Editing an antibody against a Streptomyces XRE-family domain

The target is the XRE-family helix-turn-helix domain of a Streptomyces DNA-binding transcriptional regulator.

Target sequence: MDGASIRELRHSRGMTQEEFAAAVGTSRFMVNRWEAGVHRPNLESLKKIAQATGKPLGEIVEEVKK

Starting antibody Fv, numbered sequentially along each chain: VH: EVQLVQSGAEVKKPGESLNISCKASGYTFTSDNIAWVRQLPGKGLEWMGIINPRFSRARYSPSFQGQVTISADKSISTAYLQWRSLKASDSAVYYCARAKPLSYILDLWGRGTLVTVSS VL: QSVLTQPPSVSGAPGQRVTISCAGSSSNIGAGNYVYWYQQLPGTAPKLLIYGISNRPSGVPDRFSGSKSGTSASLAITGLQAEDEADYYCQSVDISAPDGGVFGTGTKVTVL

Co-folded model of the target and the binder:
Amino acid sequence: MDGASIRELRHSRGMTQEEFAAAVGTSRFMVNRWEAGVHRPNLESLKKIAQATGKPLGEIVEEVKK
Amino acid sequence: EVQLVQSGAEVKKPGESLNISCKASGYTFTSDNIAWVRQLPGKGLEWMGIINPRFSRARYSPSFQGQVTISADKSISTAYLQWRSLKASDSAVYYCARAKPLSYILDLWGRGTLVTVSS
Amino acid sequence: QSVLTQPPSVSGAPGQRVTISCAGSSSNIGAGNYVYWYQQLPGTAPKLLIYGISNRPSGVPDRFSGSKSGTSASLAITGLQAEDEADYYCQSVDISAPDGGVFGTGTKVTVL
């Protein structure tokens, strides 16, 4: 899941970066770095995103590797 | 025990204000959102809006924007649905439900508050 | 605002299988979003029946199952019982309307 995809997911839920960070279990700073493409989500964050979106973890991991 | 306890039934006249409540217990109130759902007599469920109590931020579906106010008081684990001026068309059952922040699963429901608005 | 379309009613005899369709669009079910199902028994609050694609909360019998394909989802009830007579609602998230969930139109299940 690339930075643009993360921002689209957050916007599709009407969330602020702070709210999304809380839901995923990370900091707002980290969400900002993910959306900017500066940093990739770790495996724990990808698992939480996969659970929340109903996508298999393997699909989420493959998207991030792009 | 994990529950949402809603305030009792209301009988009101058009033009009156109303504040109904939804008190959470048995879980960390700020960990999840609270959604409000309207059910008109004999009709289906309608999503009204949602509040994130941790950030005191409410969002409304378009049909309800400007029609009601959703708020929360973290100190007493309570969410509110408020009208400034009720209309007869507001007669319905109003449910509060715990909503997961990202998925919007409504995994815990209050029993509903019956609001009757008649002249 | 988008809505999920369900048949108004379905019916079956005890022991039969019934299915309830939930027709969505590319902006909700078709975008890979979750489909959840709620049961509302007469005179009571709704309760969560199915979450994710086909997960059941504790206490929900395995005769309830969900599925999803394309822009649509389905709830199946096998071994239909008298206590299954209720209203059933699907729910999803619509990526074009980030203010919350979107409910289906509701389906009354009648046990003959």

All structures and binding effects described here are predicted by computation, not measured.

The first variant carries light N33Y, in CDR-L1, where the asparagine hydrogen-bonds to target R13. Predicted binding is weaker. The complex cannot be placed with confidence, so the tyrosine's contacts are unknown, but losing a small polar partner for R13 is a plausible cause. The starting sequence remains the working design.

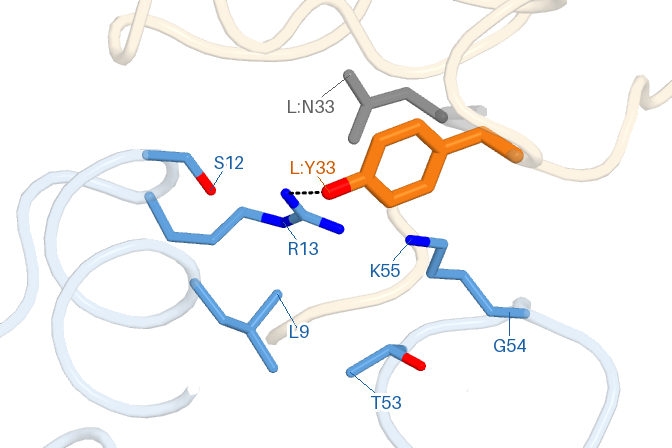
Light N33Y near target S12, R13 and T53, with the old side chain gray, the new one orange and target residues blue. Only one of the repeated predictions is pictured each time, with dashes for its possible hydrogen bonds; only those that persist from model to model count as bonds in the text.

Heavy F55T changes a CDR-H2 phenylalanine that lies against target E18, E19 and A22. The modelled interaction gets much weaker, and no reliable pose emerges. Threonine is probably too small to cover this stretch of helix, where even the glutamates offer nonpolar carbons to a ring.

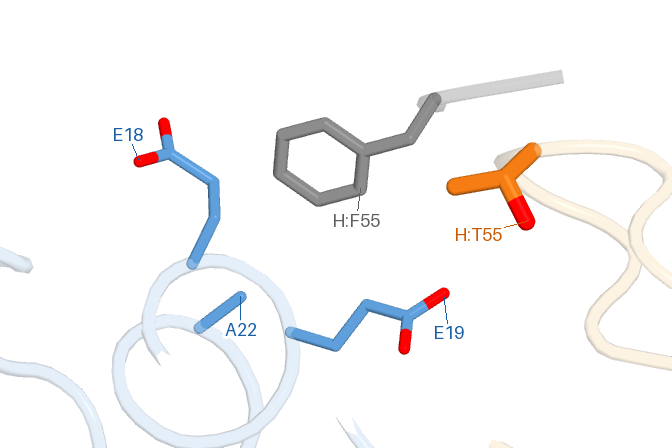
Heavy F55T with target E18, E19 and A22.

Heavy F55I puts isoleucine in place of the same ring. This variant comes out behind in the prediction, again with an uncertain pose. The penalty is smaller than with threonine, which suggests that nonpolar bulk helps but that a broad, flat side chain fits best. The phenylalanine stays.

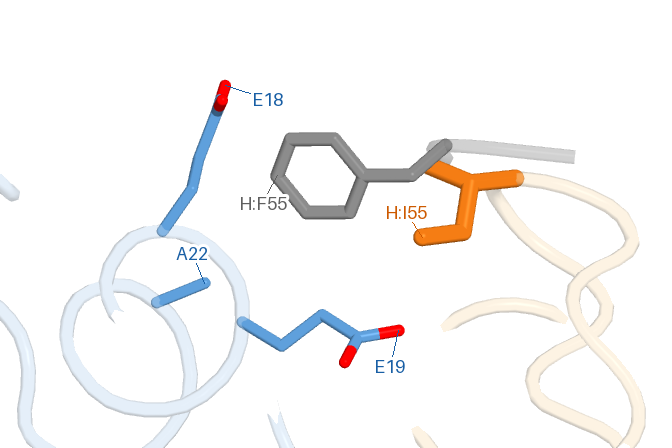
Heavy F55I beside target E18, E19 and A22.

The next variant pairs heavy S103Q, in CDR-H3, with light D99T, in CDR-L3. The serine only grazes target A52, and the aspartate has no stable contact. Predicted binding is stronger, and both edits enter the working design. Heavy Q103 hydrogen-bonds to the backbone of target A52 and rests against T53 and G54, while light T99 makes no lasting contact. Nearby, heavy R54 gains packing on target A22, and light Y34 loosens from target G54. Glutamine's longer reach may explain the gain, although neither edit is tested alone.

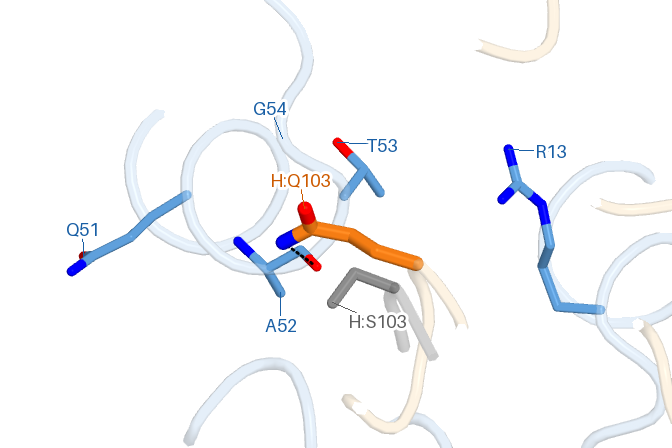
Heavy S103Q with target Q51, A52, T53 and G54.

Heavy R59Q replaces a CDR-H2 arginine that hydrogen-bonds to the backbone of target R13 and G14. The calculation disfavors it. Glutamine still touches G14 but makes neither bond, probably because it lacks arginine's length and array of donors for backbone carbonyls.

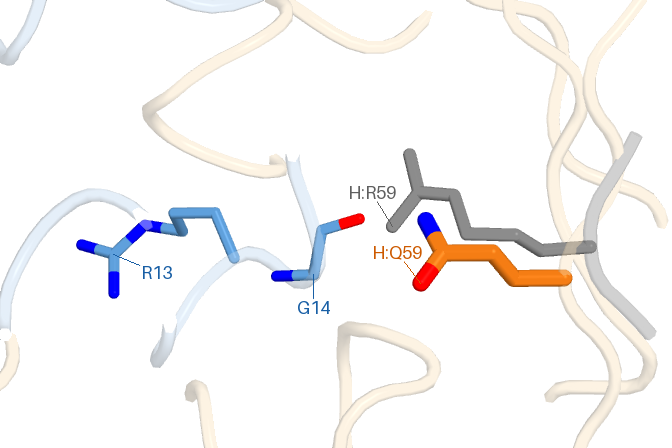
Heavy R59Q next to target R13 and G14.

Heavy N52Q and light Y34L are tried together. The CDR-H2 asparagine hydrogen-bonds to and packs against target E19, while the CDR-L1 tyrosine brushes target G54, K55, P56 and E59. The pair is predicted to be harmful. Light L34 settles against target G54, and heavy Q52 touches target E19 without the hydrogen bond. Heavy R54 and R57 also lose packing on target A22 and T16, respectively. The longer amide may sit poorly beside E19, but either edit could be responsible.

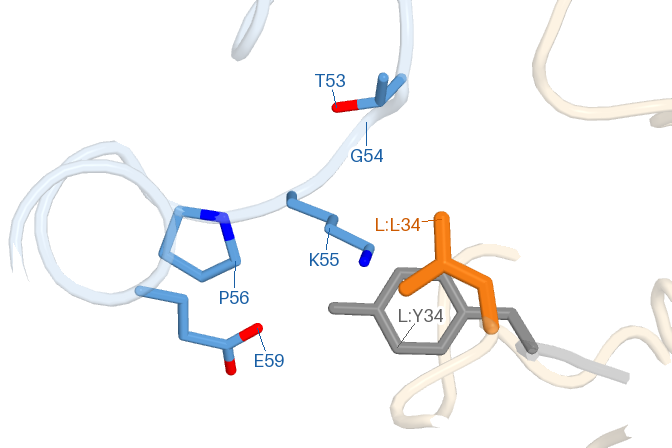
Light Y34L with target G54, K55, P56 and E59.

Heavy L102N alters a CDR-H3 leucine that nestles among target R13, M15, F20, A23, A52 and T53, with its backbone hydrogen-bonded to R13. The modelled interaction gets weaker. Asparagine only skims A52 and T53, and the neighbors suffer too: heavy P101 leaves target A23, and heavy Q103 loses its bond to target A52. A polar amide seems a poor match for this largely hydrophobic pocket, despite being close to leucine in size.

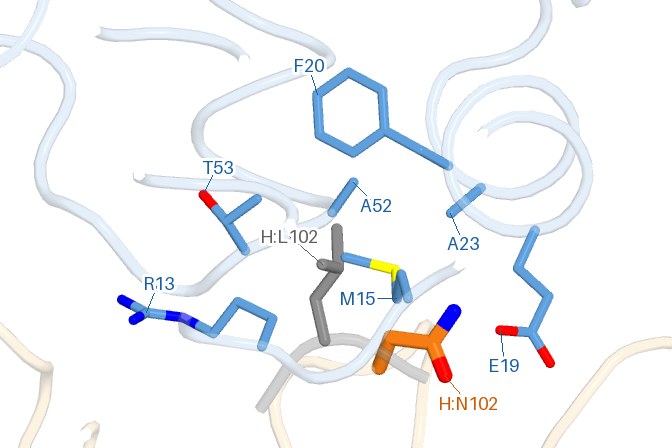
Heavy L102N among target M15, F20, A23 and A52.

Another variant combines heavy P101G and heavy Q103L. The proline contacts target A23, and the glutamine bonds to the backbone of target A52 while touching T53 and G54. The pair is predicted to be harmless but no real help, so the working design is unchanged. The glycine makes only faint contact, and the new leucine lies against target Q51 and A52. Heavy L102 trades packing on target R13 and T53 for V24, and heavy Y104 reaches target M15. New packing may offset what is lost.

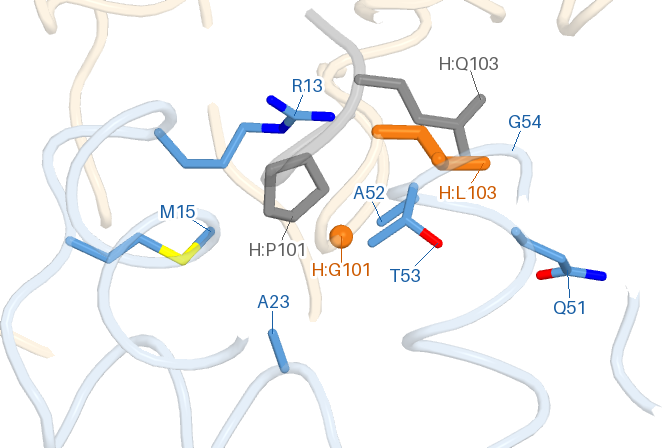
Heavy P101G and Q103L with target A23, Q51, A52 and T53.

Heavy R54W comes with light V93Q. The CDR-H2 arginine rests on target A22, and the CDR-L3 valine on target R13. Predicted binding is much weaker. The tryptophan finds no stable contact, while the glutamine keeps the packing on R13 and adds a hydrogen bond. Elsewhere, heavy N52 loses its hold on target E19, and light I95 leaves target S12. One new bond apparently cannot repay these wider losses, which cannot be assigned to either edit alone.

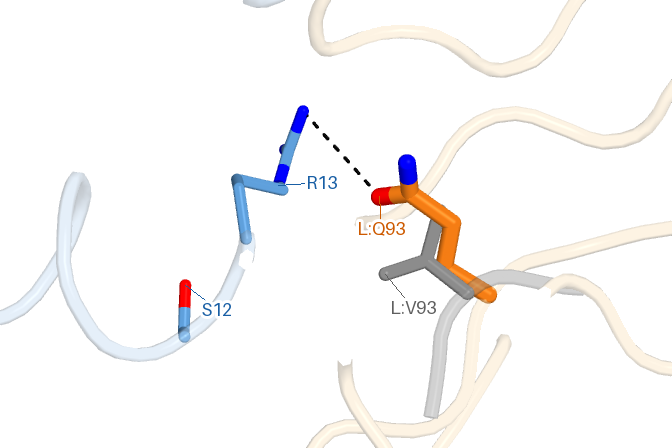
Light V93Q with target S12 and R13.

Heavy R57Q replaces a CDR-H2 arginine that forms a salt bridge with target E19, hydrogen-bonds to the backbone of G14 and packs against T16 and E19. It falls far behind in the prediction, leaving no trustworthy pose. Neutral glutamine cannot form a salt bridge, so charge pairing with E19 is likely to be important.

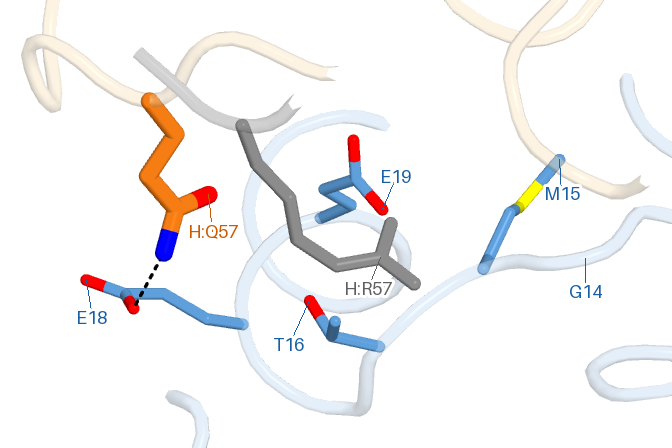
Heavy R57Q with target G14, T16 and E19.

Heavy N33Y changes a CDR-H1 asparagine that has no consistent contact with the target. The calculation favors this edit, and it joins the working design. The tyrosine reaches target M15, although heavy L102 loses its contact with target T53. The ring probably adds useful cover over the methionine, whose flexible, sulfur-containing side chain suits aromatic partners.

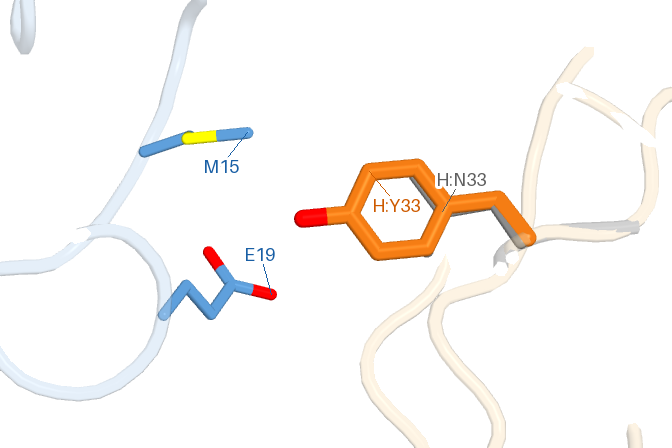
Heavy N33Y near target M15 and E19.

Light N33Y is now tried on this updated design, where the asparagine still hydrogen-bonds to target R13. Predicted binding is weaker. The tyrosine hydrogen-bonds to target S12, packs against R13 and T53, and makes a backbone-to-backbone bond with T53. However, the bond to R13 is gone, and heavy Q103 shifts its hydrogen bond from target A52 to Q51. The added contacts appear to be worth less than those displaced.

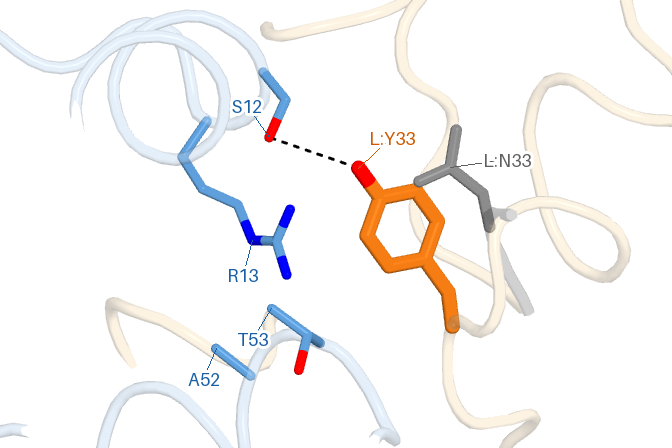
Light N33Y with target S12, R13, A52 and T53.

Light A97P changes a CDR-L3 alanine that makes no steady contact with the target. The edit is predicted to be helpful and is carried forward. The proline makes no steady contact either, so contacts do not explain the gain. It may stiffen the loop in a useful shape.

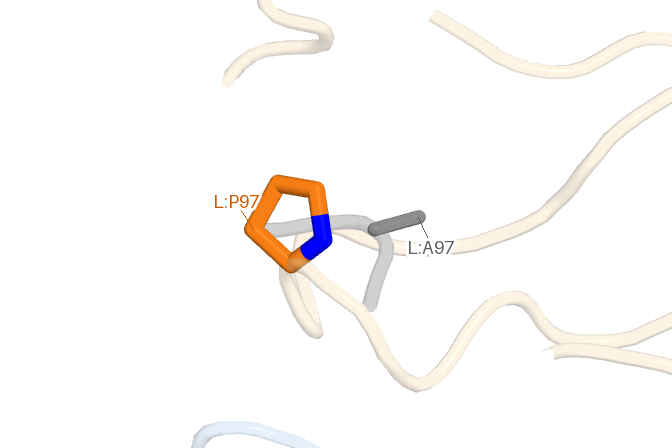
Light A97P, with no target residue close enough to be drawn.

Heavy R54E is combined with light N33Y, replacing the arginine on target A22 and the asparagine bonded to target R13. The variant comes out behind in the prediction. The glutamate has no lasting contact, and the tyrosine packs on R13 while bonding to target S12. A negative charge near target E18 and E19 may be unwelcome, but the tyrosine edit could account for the loss by itself.

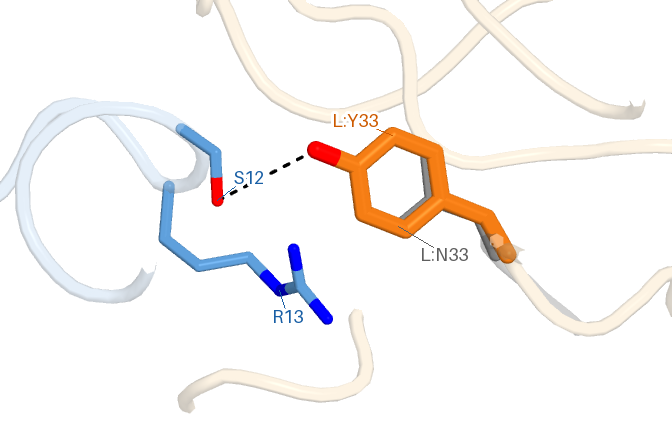
Light N33Y near target S12 and R13, in the variant with heavy R54E.

Heavy D32N, at a CDR-H1 position with no stable target contact, is also paired with light N33Y, which replaces the asparagine bonded to target R13. The modelled interaction gets weaker. Heavy N32 gains no contact, the tyrosine again bonds to target S12 and leans on R13, and light V93 loses its packing on R13. Disruption around R13 is the likelier cause, leaving the effect of heavy D32N unclear.

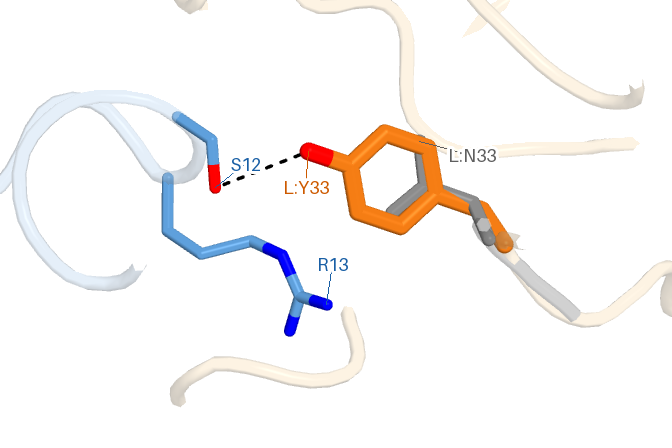
Light N33Y beside target S12 and R13, in the variant with heavy D32N.

Heavy Y33F and heavy L102G change the tyrosine on target M15 and the leucine among target R13, M15, F20, A23 and A52. The calculation strongly disfavors the pair. The phenylalanine does not hold M15, and the glycine keeps only the backbone bond to R13. An emptied pocket would fit the earlier result with asparagine at heavy 102, though loss of the tyrosine hydroxyl may contribute.

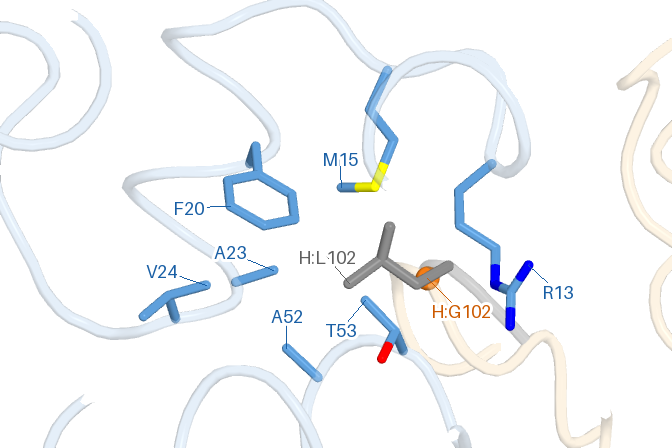
Heavy L102G with target R13, M15, F20, A23 and A52.

Light N33Y is tested alone on the working design, which now includes light P97 and retains the asparagine's bond to target R13. It is predicted to be harmful. The tyrosine bonds to target S12 and packs against R13, and light Y34 gains a bond to the backbone of target G54. Once more, these contacts seem unable to replace the hydrogen bond to R13, and the asparagine stays.

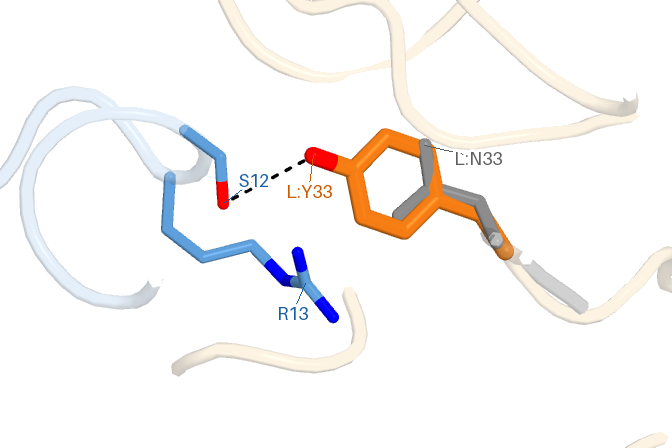
Light N33Y with target S12 and R13.

The best design carries heavy N33Y, heavy S103Q, light A97P and light D99T. Its predicted binding is much stronger than that of the starting antibody, and its interface is modelled with confidence.

Final sequence: VH: EVQLVQSGAEVKKPGESLNISCKASGYTFTSDYIAWVRQLPGKGLEWMGIINPRFSRARYSPSFQGQVTISADKSISTAYLQWRSLKASDSAVYYCARAKPLQYILDLWGRGTLVTVSS VL: QSVLTQPPSVSGAPGQRVTISCAGSSSNIGAGNYVYWYQQLPGTAPKLLIYGISNRPSGVPDRFSGSKSGTSASLAITGLQAEDEADYYCQSVDISPPTGGVFGTGTKVTVL

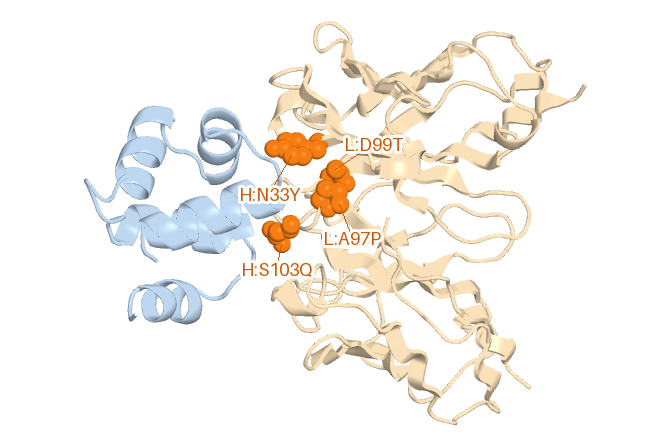
The final complex, with the target pale blue, the binder pale orange and side chains that differ from the start as orange spheres.

The predictions favor a binder that fills the pocket around target M15, F20, A23 and A52 with a hydrophobic side chain, here heavy L102, and adds a tyrosine over M15 from heavy 33. On the helix bearing target E18 and E19, they favor a flat ring at heavy 55 and a positive partner for E19 at heavy 57. Heavy N52 also bonds to E19, and heavy R54 touches target A22, although these two are changed only alongside other edits.

Around target R13 and G14, the calculation prefers arginine at heavy 59 for backbone hydrogen bonding and a small asparagine at light 33 for the bond to R13. Heavy 103 appears to accommodate a longer side chain reaching target A52, and proline is favored at light 97 without steady target contact. The changes to avoid, by these predictions, are shrinking the ring at heavy 55, making heavy 102 polar or tiny, replacing heavy R57 or R59 with glutamine, and putting tyrosine at light 33, even where it adds contacts.